Nanobody recognition of a DUF3846 domain-containing protein

The target is a DUF3846 domain-containing protein: MAEIIKTNGTRQSVQPANGTDFTLKEMQAIVGGDIELVFLNETEIMVVNEEGKINDLAYNSAATRIFKENHPSVSDYIVGDVLVCDNKQIK

The starting nanobody, numbered sequentially along its chain, is: QLQLVESGGGLVQAGGSLRLSCTASGSNYMMGWFRQGPGKEREFVAYITRSLLIAYYADSVKGRFTISRDNAKNTLYLQMNSLKSEDTAVYYCAAFNLSDLDWAVWGKGTRVTVSS

Backbone model:
Amino acid sequence: MAEIIKTNGTRQSVQPANGTDFTLKEMQAIVGGDIELVFLNETEIMVVNEEGKINDLAYNSAATRIFKENHPSVSDYIVGDVLVCDNKQIK
Amino acid sequence: QLQLVESGGGLVQAGGSLRLSCTASGSNYMMGWFRQGPGKEREFVAYITRSLLIAYYADSVKGRFTISRDNAKNTLYLQMNSLKSEDTAVYYCAAFNLSDLDWAVWGKGTRVTVSS
Repeated sequence: MAEIIKTNGTRQSVQPANGTDFTLKEMQAIVGGDIELVFLNETEIMVVNEEGKINDLAYNSAATRIFKENHPSVSDYIVGDVLVCDNKQIK
Repeated sequence: QLQLVESGGGLVQAGGSLRLSCTASGSNYMMGWFRQGPGKEREFVAYITRSLLIAYYADSVKGRFTISRDNAKNTLYLQMNSLKSEDTAVYYCAAFNLSDLDWAVWGKGTRVTVSS
């Protein structure tokens, strides 16, 4: 249900440490900094580094593809490692 | 104590436009608009992220409403076009609280009435 999508294309299944929901600290550790919560659809959220572009994090082609599939009219892209999970796993 | 104050509500004819504003008393995170129509539960309308300015809309308003924000003024906007009678509602501004991971801060709302 939840995956880390790394900039090198690797996708890792993950579970929140408490078994139900990711904490803010867990999400920050995954993305390497402060987060933004990007709703993909009714049930899924992509957690991204809020300052990834300012900090020159690497382009994430797999995350960008998922983002654009859900936001086709937006001309933006995703950088850095991200977490994709169900909105219920955040709160 | 973050406070949110909505404005811009009013009476408008179907097919018309209206722009809502929400002024926050300080720095905030992602912000959104919700609404509650007569006899209905509060429902999501749209949100926008703080830094990437990525917007997401409920299907019922997609293509008609545009959310935007001005971080320098701590102000959130909702441009509502092609209004329909079913858009009649009290519109609430909300701010997401990262510590709570929830929409924890709410304004008192601004009323929008769409007449046919």

All structures and effects described here are computed predictions, plausible but untested by experiment.

1. The first design changes nanobody isoleucine 54 to tryptophan. The isoleucine rests against target Val38 and Phe67. Relative to the starting nanobody, predicted binding is greatly reduced. The complex cannot be modelled with confidence, perhaps because the bulky indole is hard to accommodate in this setting. The starting nanobody remains the current lead.

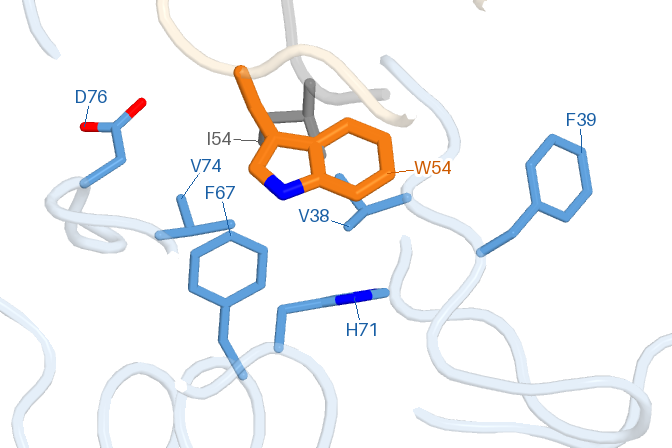
Isoleucine 54 to tryptophan near target Val38 and Phe67, with the old side chain gray, the new one orange and target residues blue. Throughout, dashed lines are the polar contacts of just the one model drawn; the text follows the consensus of the predictions, so the two can differ.

2. The mutation is aspartate 102 to glutamate, at a nanobody position with no persistent target contact. Predicted binding is essentially unchanged. Glutamate finds no lasting partner either, so lengthening the side chain while keeping its charge seems to matter little.

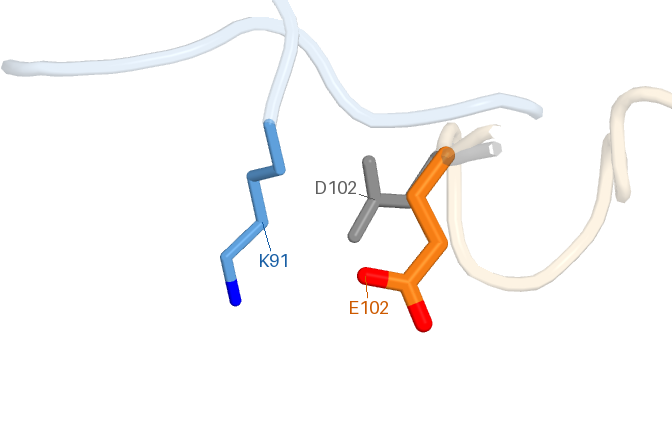
Aspartate 102 to glutamate, with target Lys91.

3. Leucine 52 to tyrosine is combined with aspartate 102 to glutamate. The leucine lies against target Glu36 and hydrogen-bonds to it through the nanobody backbone, while the aspartate has no regular partner. The result is a large predicted loss. No reliable binding geometry emerges, and suspicion falls on the tyrosine because the glutamate was neutral alone.

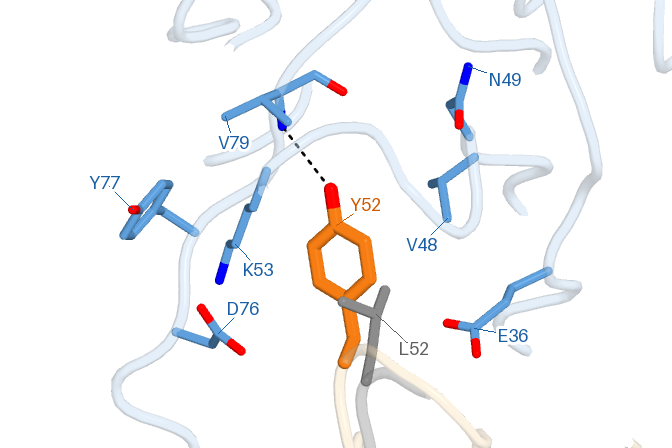
Leucine 52 to tyrosine near target Glu36, Val48 and Lys53.

4. Leucine 52 to tyrosine now stands alone, replacing the same neighbor of target Glu36. The modelled interaction gets much weaker. Placement is again uncertain, so this mutation suffices to unsettle the current lead, possibly because the larger ring needs adjustments around it.

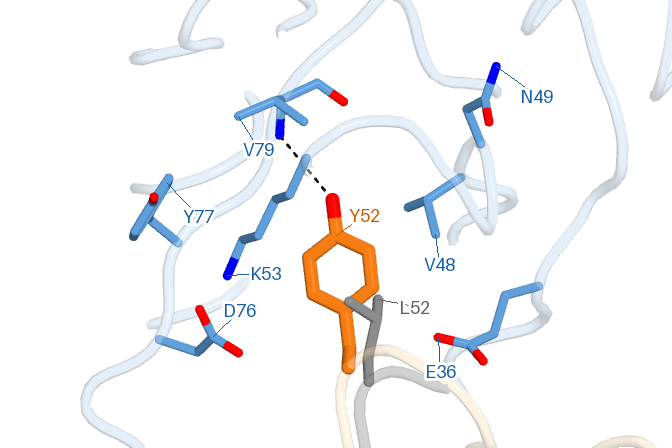
Leucine 52 to tyrosine, with target Glu36, Asn49 and Val79.

5. This design changes leucine 98 to isoleucine, where the leucine touches target Leu24 and Ile35. Predicted affinity decreases. Isoleucine keeps only the Ile35 contact, and hydrogen bonds from nanobody Tyr29 and Thr49 disappear. Branching closer to the backbone probably fits this hydrophobic patch less well.

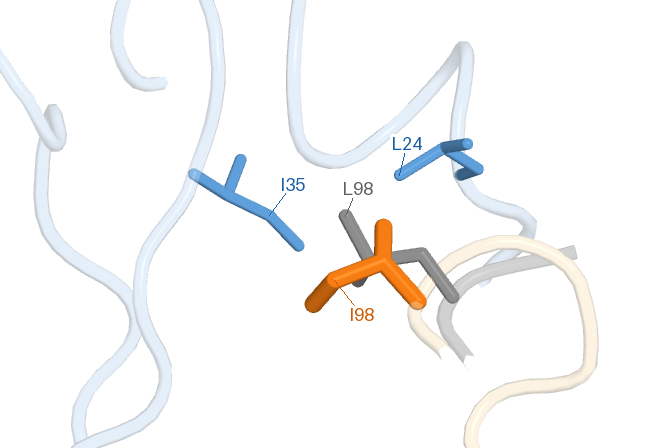
Leucine 98 to isoleucine beside target Leu24 and Ile35.

6. Phenylalanine 96 to tryptophan enlarges a nanobody ring that sits on target Leu37. The mutation is predicted to impair binding. Tryptophan still meets Leu37, and nanobody Tyr29 gains contacts with target Glu36, but nanobody Tyr47 loses its hydrogen bond to the Leu37 backbone. The added bulk may shift the nanobody along this target strand.

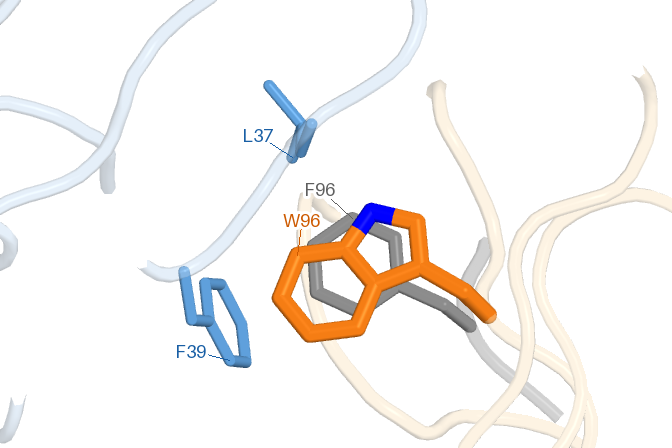
Phenylalanine 96 to tryptophan beside target Leu37 and Phe39.

7. Leucine 52 to tyrosine accompanies leucine 98 to isoleucine. The first leucine contacts target Glu36, the second target Leu24 and Ile35. Predicted binding is reduced. Tyr52 reaches target Val48, Lys53 and Ile78 and hydrogen-bonds to the Val79 backbone, while Ile98 again misses Leu24. The contacts do not explain why the pair fares less badly than the tyrosine alone.

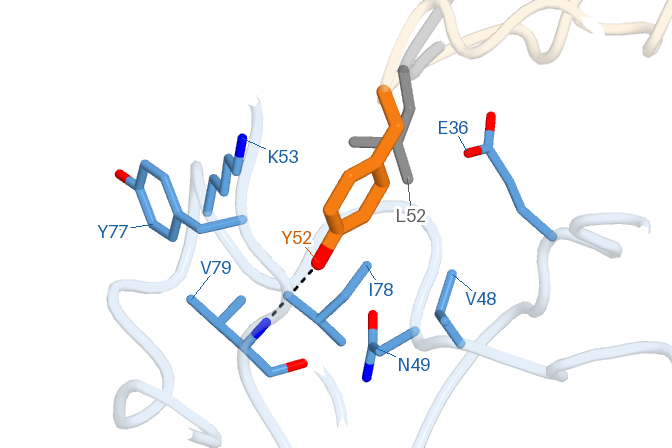
Leucine 52 to tyrosine among target Val48, Lys53, Ile78 and Val79.

8. Methionine 30 to alanine shortens a nanobody side chain that leans on target Leu37. Predicted affinity decreases sharply. The model settles on no dependable arrangement, and a plausible cause is that a methyl group cannot cover the nonpolar surface that methionine reaches.

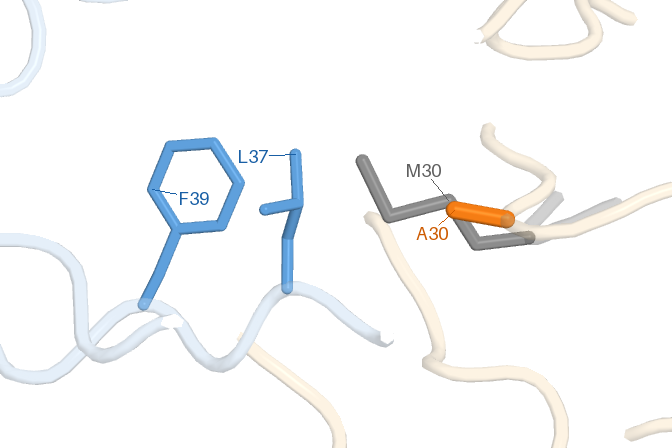
Methionine 30 to alanine near target Leu37 and Phe39.

9. Isoleucine 54 to valine trims the residue facing target Val38 and Phe67. The modelled interaction gets weaker. Valine retains both partners and adds target His71, and nanobody Asp102 gains a salt bridge to target Lys91. However, nanobody Met30 and Tyr47 lose their hold on target Leu37, suggesting an unfavorable shift across the interface.

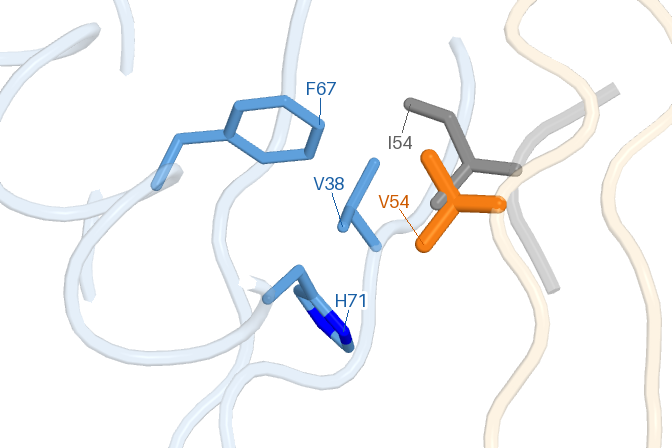
Isoleucine 54 to valine, with target Val38, Phe67 and His71.

10. This design joins leucine 52 to tyrosine, leucine 98 to isoleucine and aspartate 102 to glutamate. The leucines contact target Glu36 and the Leu24 and Ile35 patch, respectively, and the aspartate has no stable partner. Together they give a predicted loss. Tyr52 sits as in design 7, Ile98 trades target Leu24 for Leu37, and Glu102 stays unengaged. Lost hydrogen bonds from nanobody Tyr29 and Ser51 may contribute.

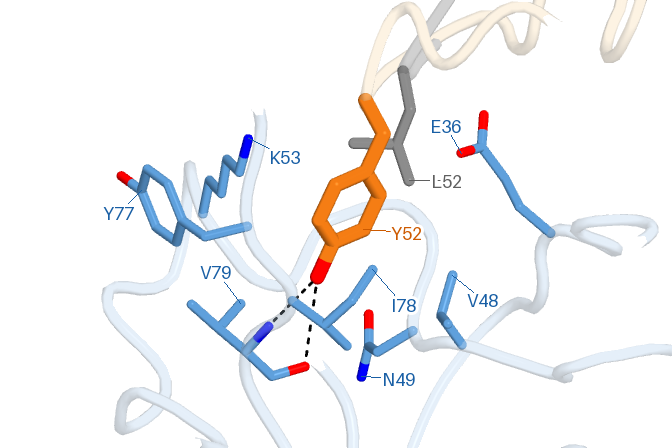
Leucine 52 to tyrosine near target Glu36, Val48 and Ile78.

11. The mutations are methionine 30 to glycine, isoleucine 54 to valine and alanine 55 to proline. On the target, the methionine meets Leu37, the isoleucine meets Val38 and Phe67, and the alanine grazes His71. Predicted binding is reduced. Gly30 makes no lasting contact, Val54 exchanges Val38 for His71, and Pro55 only brushes target His71 and Val74. Lost packing and hydrogen bonds broken elsewhere are likely causes, though the individual effects cannot be separated.

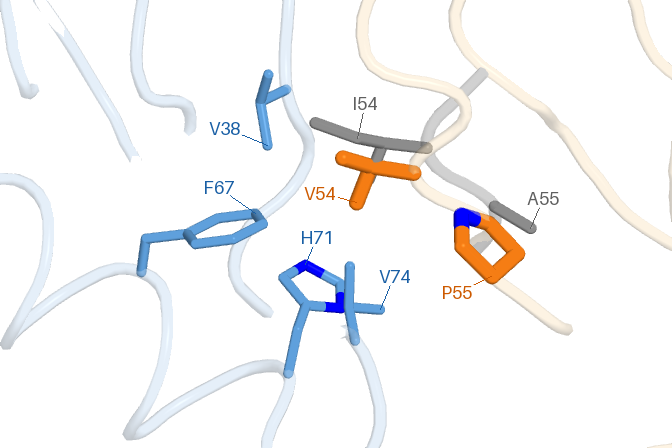
Isoleucine 54 to valine and alanine 55 to proline near target Phe67, His71 and Val74.

12. Leucine 52 to tyrosine is paired with aspartate 100 to arginine. The leucine adjoins target Glu36, and the aspartate lightly touches target Lys91. Predicted affinity decreases, leaving the starting nanobody as the current lead. Tyr52 again bonds to the target Val79 backbone, while Arg100 has no steady partner. Nanobody Tyr47 loses its bond to target Leu37 and nanobody Tyr56 leaves target Asn41, which may outweigh the new contacts.

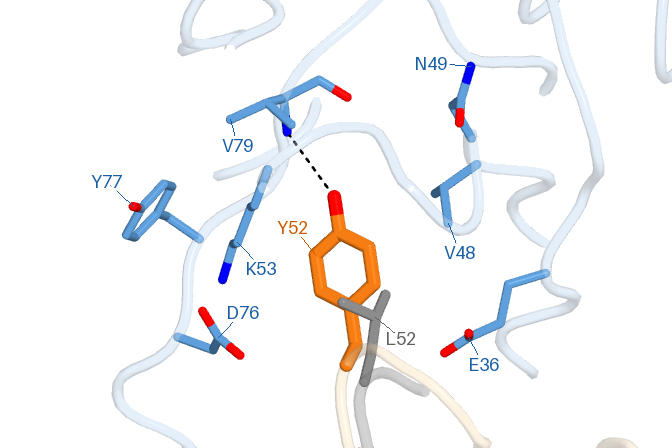
Leucine 52 to tyrosine, with target Glu36, Lys53 and Val79.

13. Leucine 52 to tyrosine, isoleucine 54 to tryptophan and alanine 55 to proline come together. The old residues touch target Glu36, Val38 and Phe67, and marginally His71. Predicted binding is improved, and all three mutations pass into the current lead. Tyr52 now lies against target Glu36, Val48, Glu50 and Lys53, bonding to the Asn49 and Gly52 backbones. Trp54 keeps the isoleucine's partners, adds target Asp76 and Ile78, and hydrogen-bonds to Asp76. Pro55 makes only glancing contact. Each aromatic mutation alone gave a large predicted loss, so the changes appear to cooperate. Proline may shape the backbone to admit both rings, but no design isolates its role.

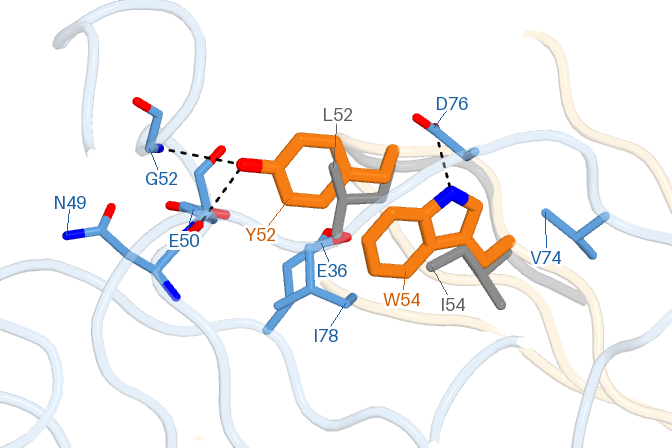
Leucine 52 to tyrosine and isoleucine 54 to tryptophan among target Asn49, Gly52, Asp76 and Ile78.

14. Serine 51 to valine replaces a residue that touches target Glu36 and Glu50 and hydrogen-bonds to the latter. The modelled interaction gets stronger, and valine joins the current lead. It gives up that bond but retains the packing and a backbone hydrogen bond to Glu36. Its branched side chain may fill the space better or steady the loop, although the contacts alone do not explain the gain.

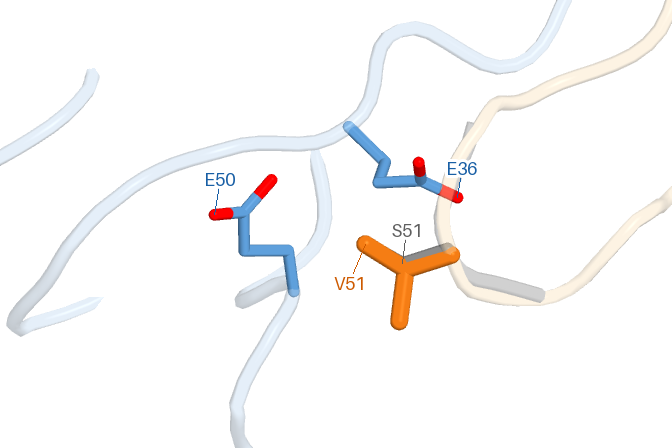
Serine 51 to valine beside target Glu36 and Glu50.

15. Phenylalanine 96 to tyrosine is made with aspartate 100 to arginine. The phenylalanine rests on target Leu37, and the aspartate skims target Lys91. The pair brings a predicted gain and is carried forward. Both new residues keep the same contacts, so the cause is unclear. Replacing a negative charge with a positive one might suit this acidic target, but neither mutation can be credited alone.

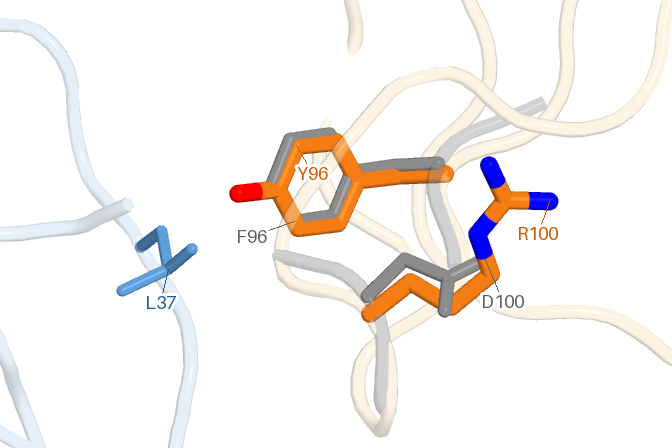
Phenylalanine 96 to tyrosine and aspartate 100 to arginine, with target Leu37.

16. This design combines tryptophan 54 to valine, leucine 98 to isoleucine and arginine 100 to threonine. On the target, the tryptophan spans Val38, Phe67, Val74, Asp76 and Ile78, the leucine meets Leu24 and Ile35, and the arginine grazes Lys91. Predicted affinity decreases steeply, and the current lead stands. Val54 no longer reaches Val74, Asp76 or Ile78, Ile98 loses Leu24, and Thr100 is unengaged. Removing the indole's packing and hydrogen bond probably contributes, alongside contacts lost by nanobody Tyr29 and Met30.

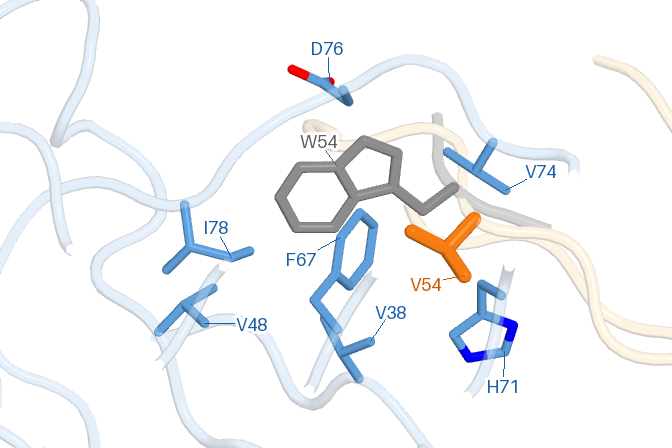
Tryptophan 54 to valine among target Val38, Phe67, Asp76 and Ile78.

17. Tyrosine 52 to phenylalanine removes the hydroxyl that bonds to the target backbone at Asn49, Glu50 and Gly52. Predicted binding is about the same, and the current lead keeps tyrosine. Phenylalanine preserves the packing against target Glu36, Val48, Glu50 and Lys53. The ring apparently does most of the work, with the hydroxyl's bonds perhaps only repaying its removal from water.

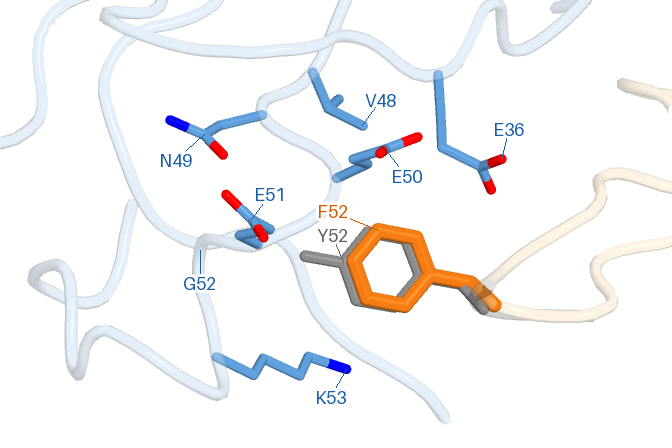
Tyrosine 52 to phenylalanine near target Asn49, Glu50 and Gly52.

The best overall is design 15, with predicted binding greatly improved over the start. It carries Val51, Tyr52, Trp54, Pro55, Tyr96 and Arg100: QLQLVESGGGLVQAGGSLRLSCTASGSNYMMGWFRQGPGKEREFVAYITRVYLWPYYADSVKGRFTISRDNAKNTLYLQMNSLKSEDTAVYYCAAYNLSRLDWAVWGKGTRVTVSS

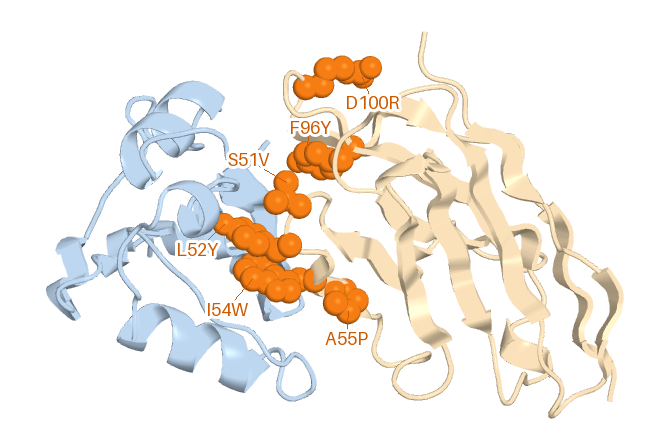
The final complex, with the target pale blue, the nanobody pale orange and side chains that differ from the start as orange spheres.

The predictions favor a binder that grips the target strand from Ile35 to Phe39, using hydrogen bonds from nanobody Tyr29, Tyr47, Thr49 and the backbone of residues 50 to 52. Nanobody Arg50 adds a salt bridge to target Glu50, while nanobody Tyr56 and Leu101 extend the packing. Target Leu37 suits a long nonpolar residue at binder position 30 and a single aromatic ring at 96, and target Leu24 is reached by leucine at 98. Aromatic rings at 52 and 54 are favored as a set with Pro55, with tyrosine or phenylalanine at 52, tryptophan at 54 and valine nearby at 51. The predictions disfavor introducing Tyr52 or Trp54 alone, shortening residue 30 or 54, and placing tryptophan at 96 or isoleucine at 98.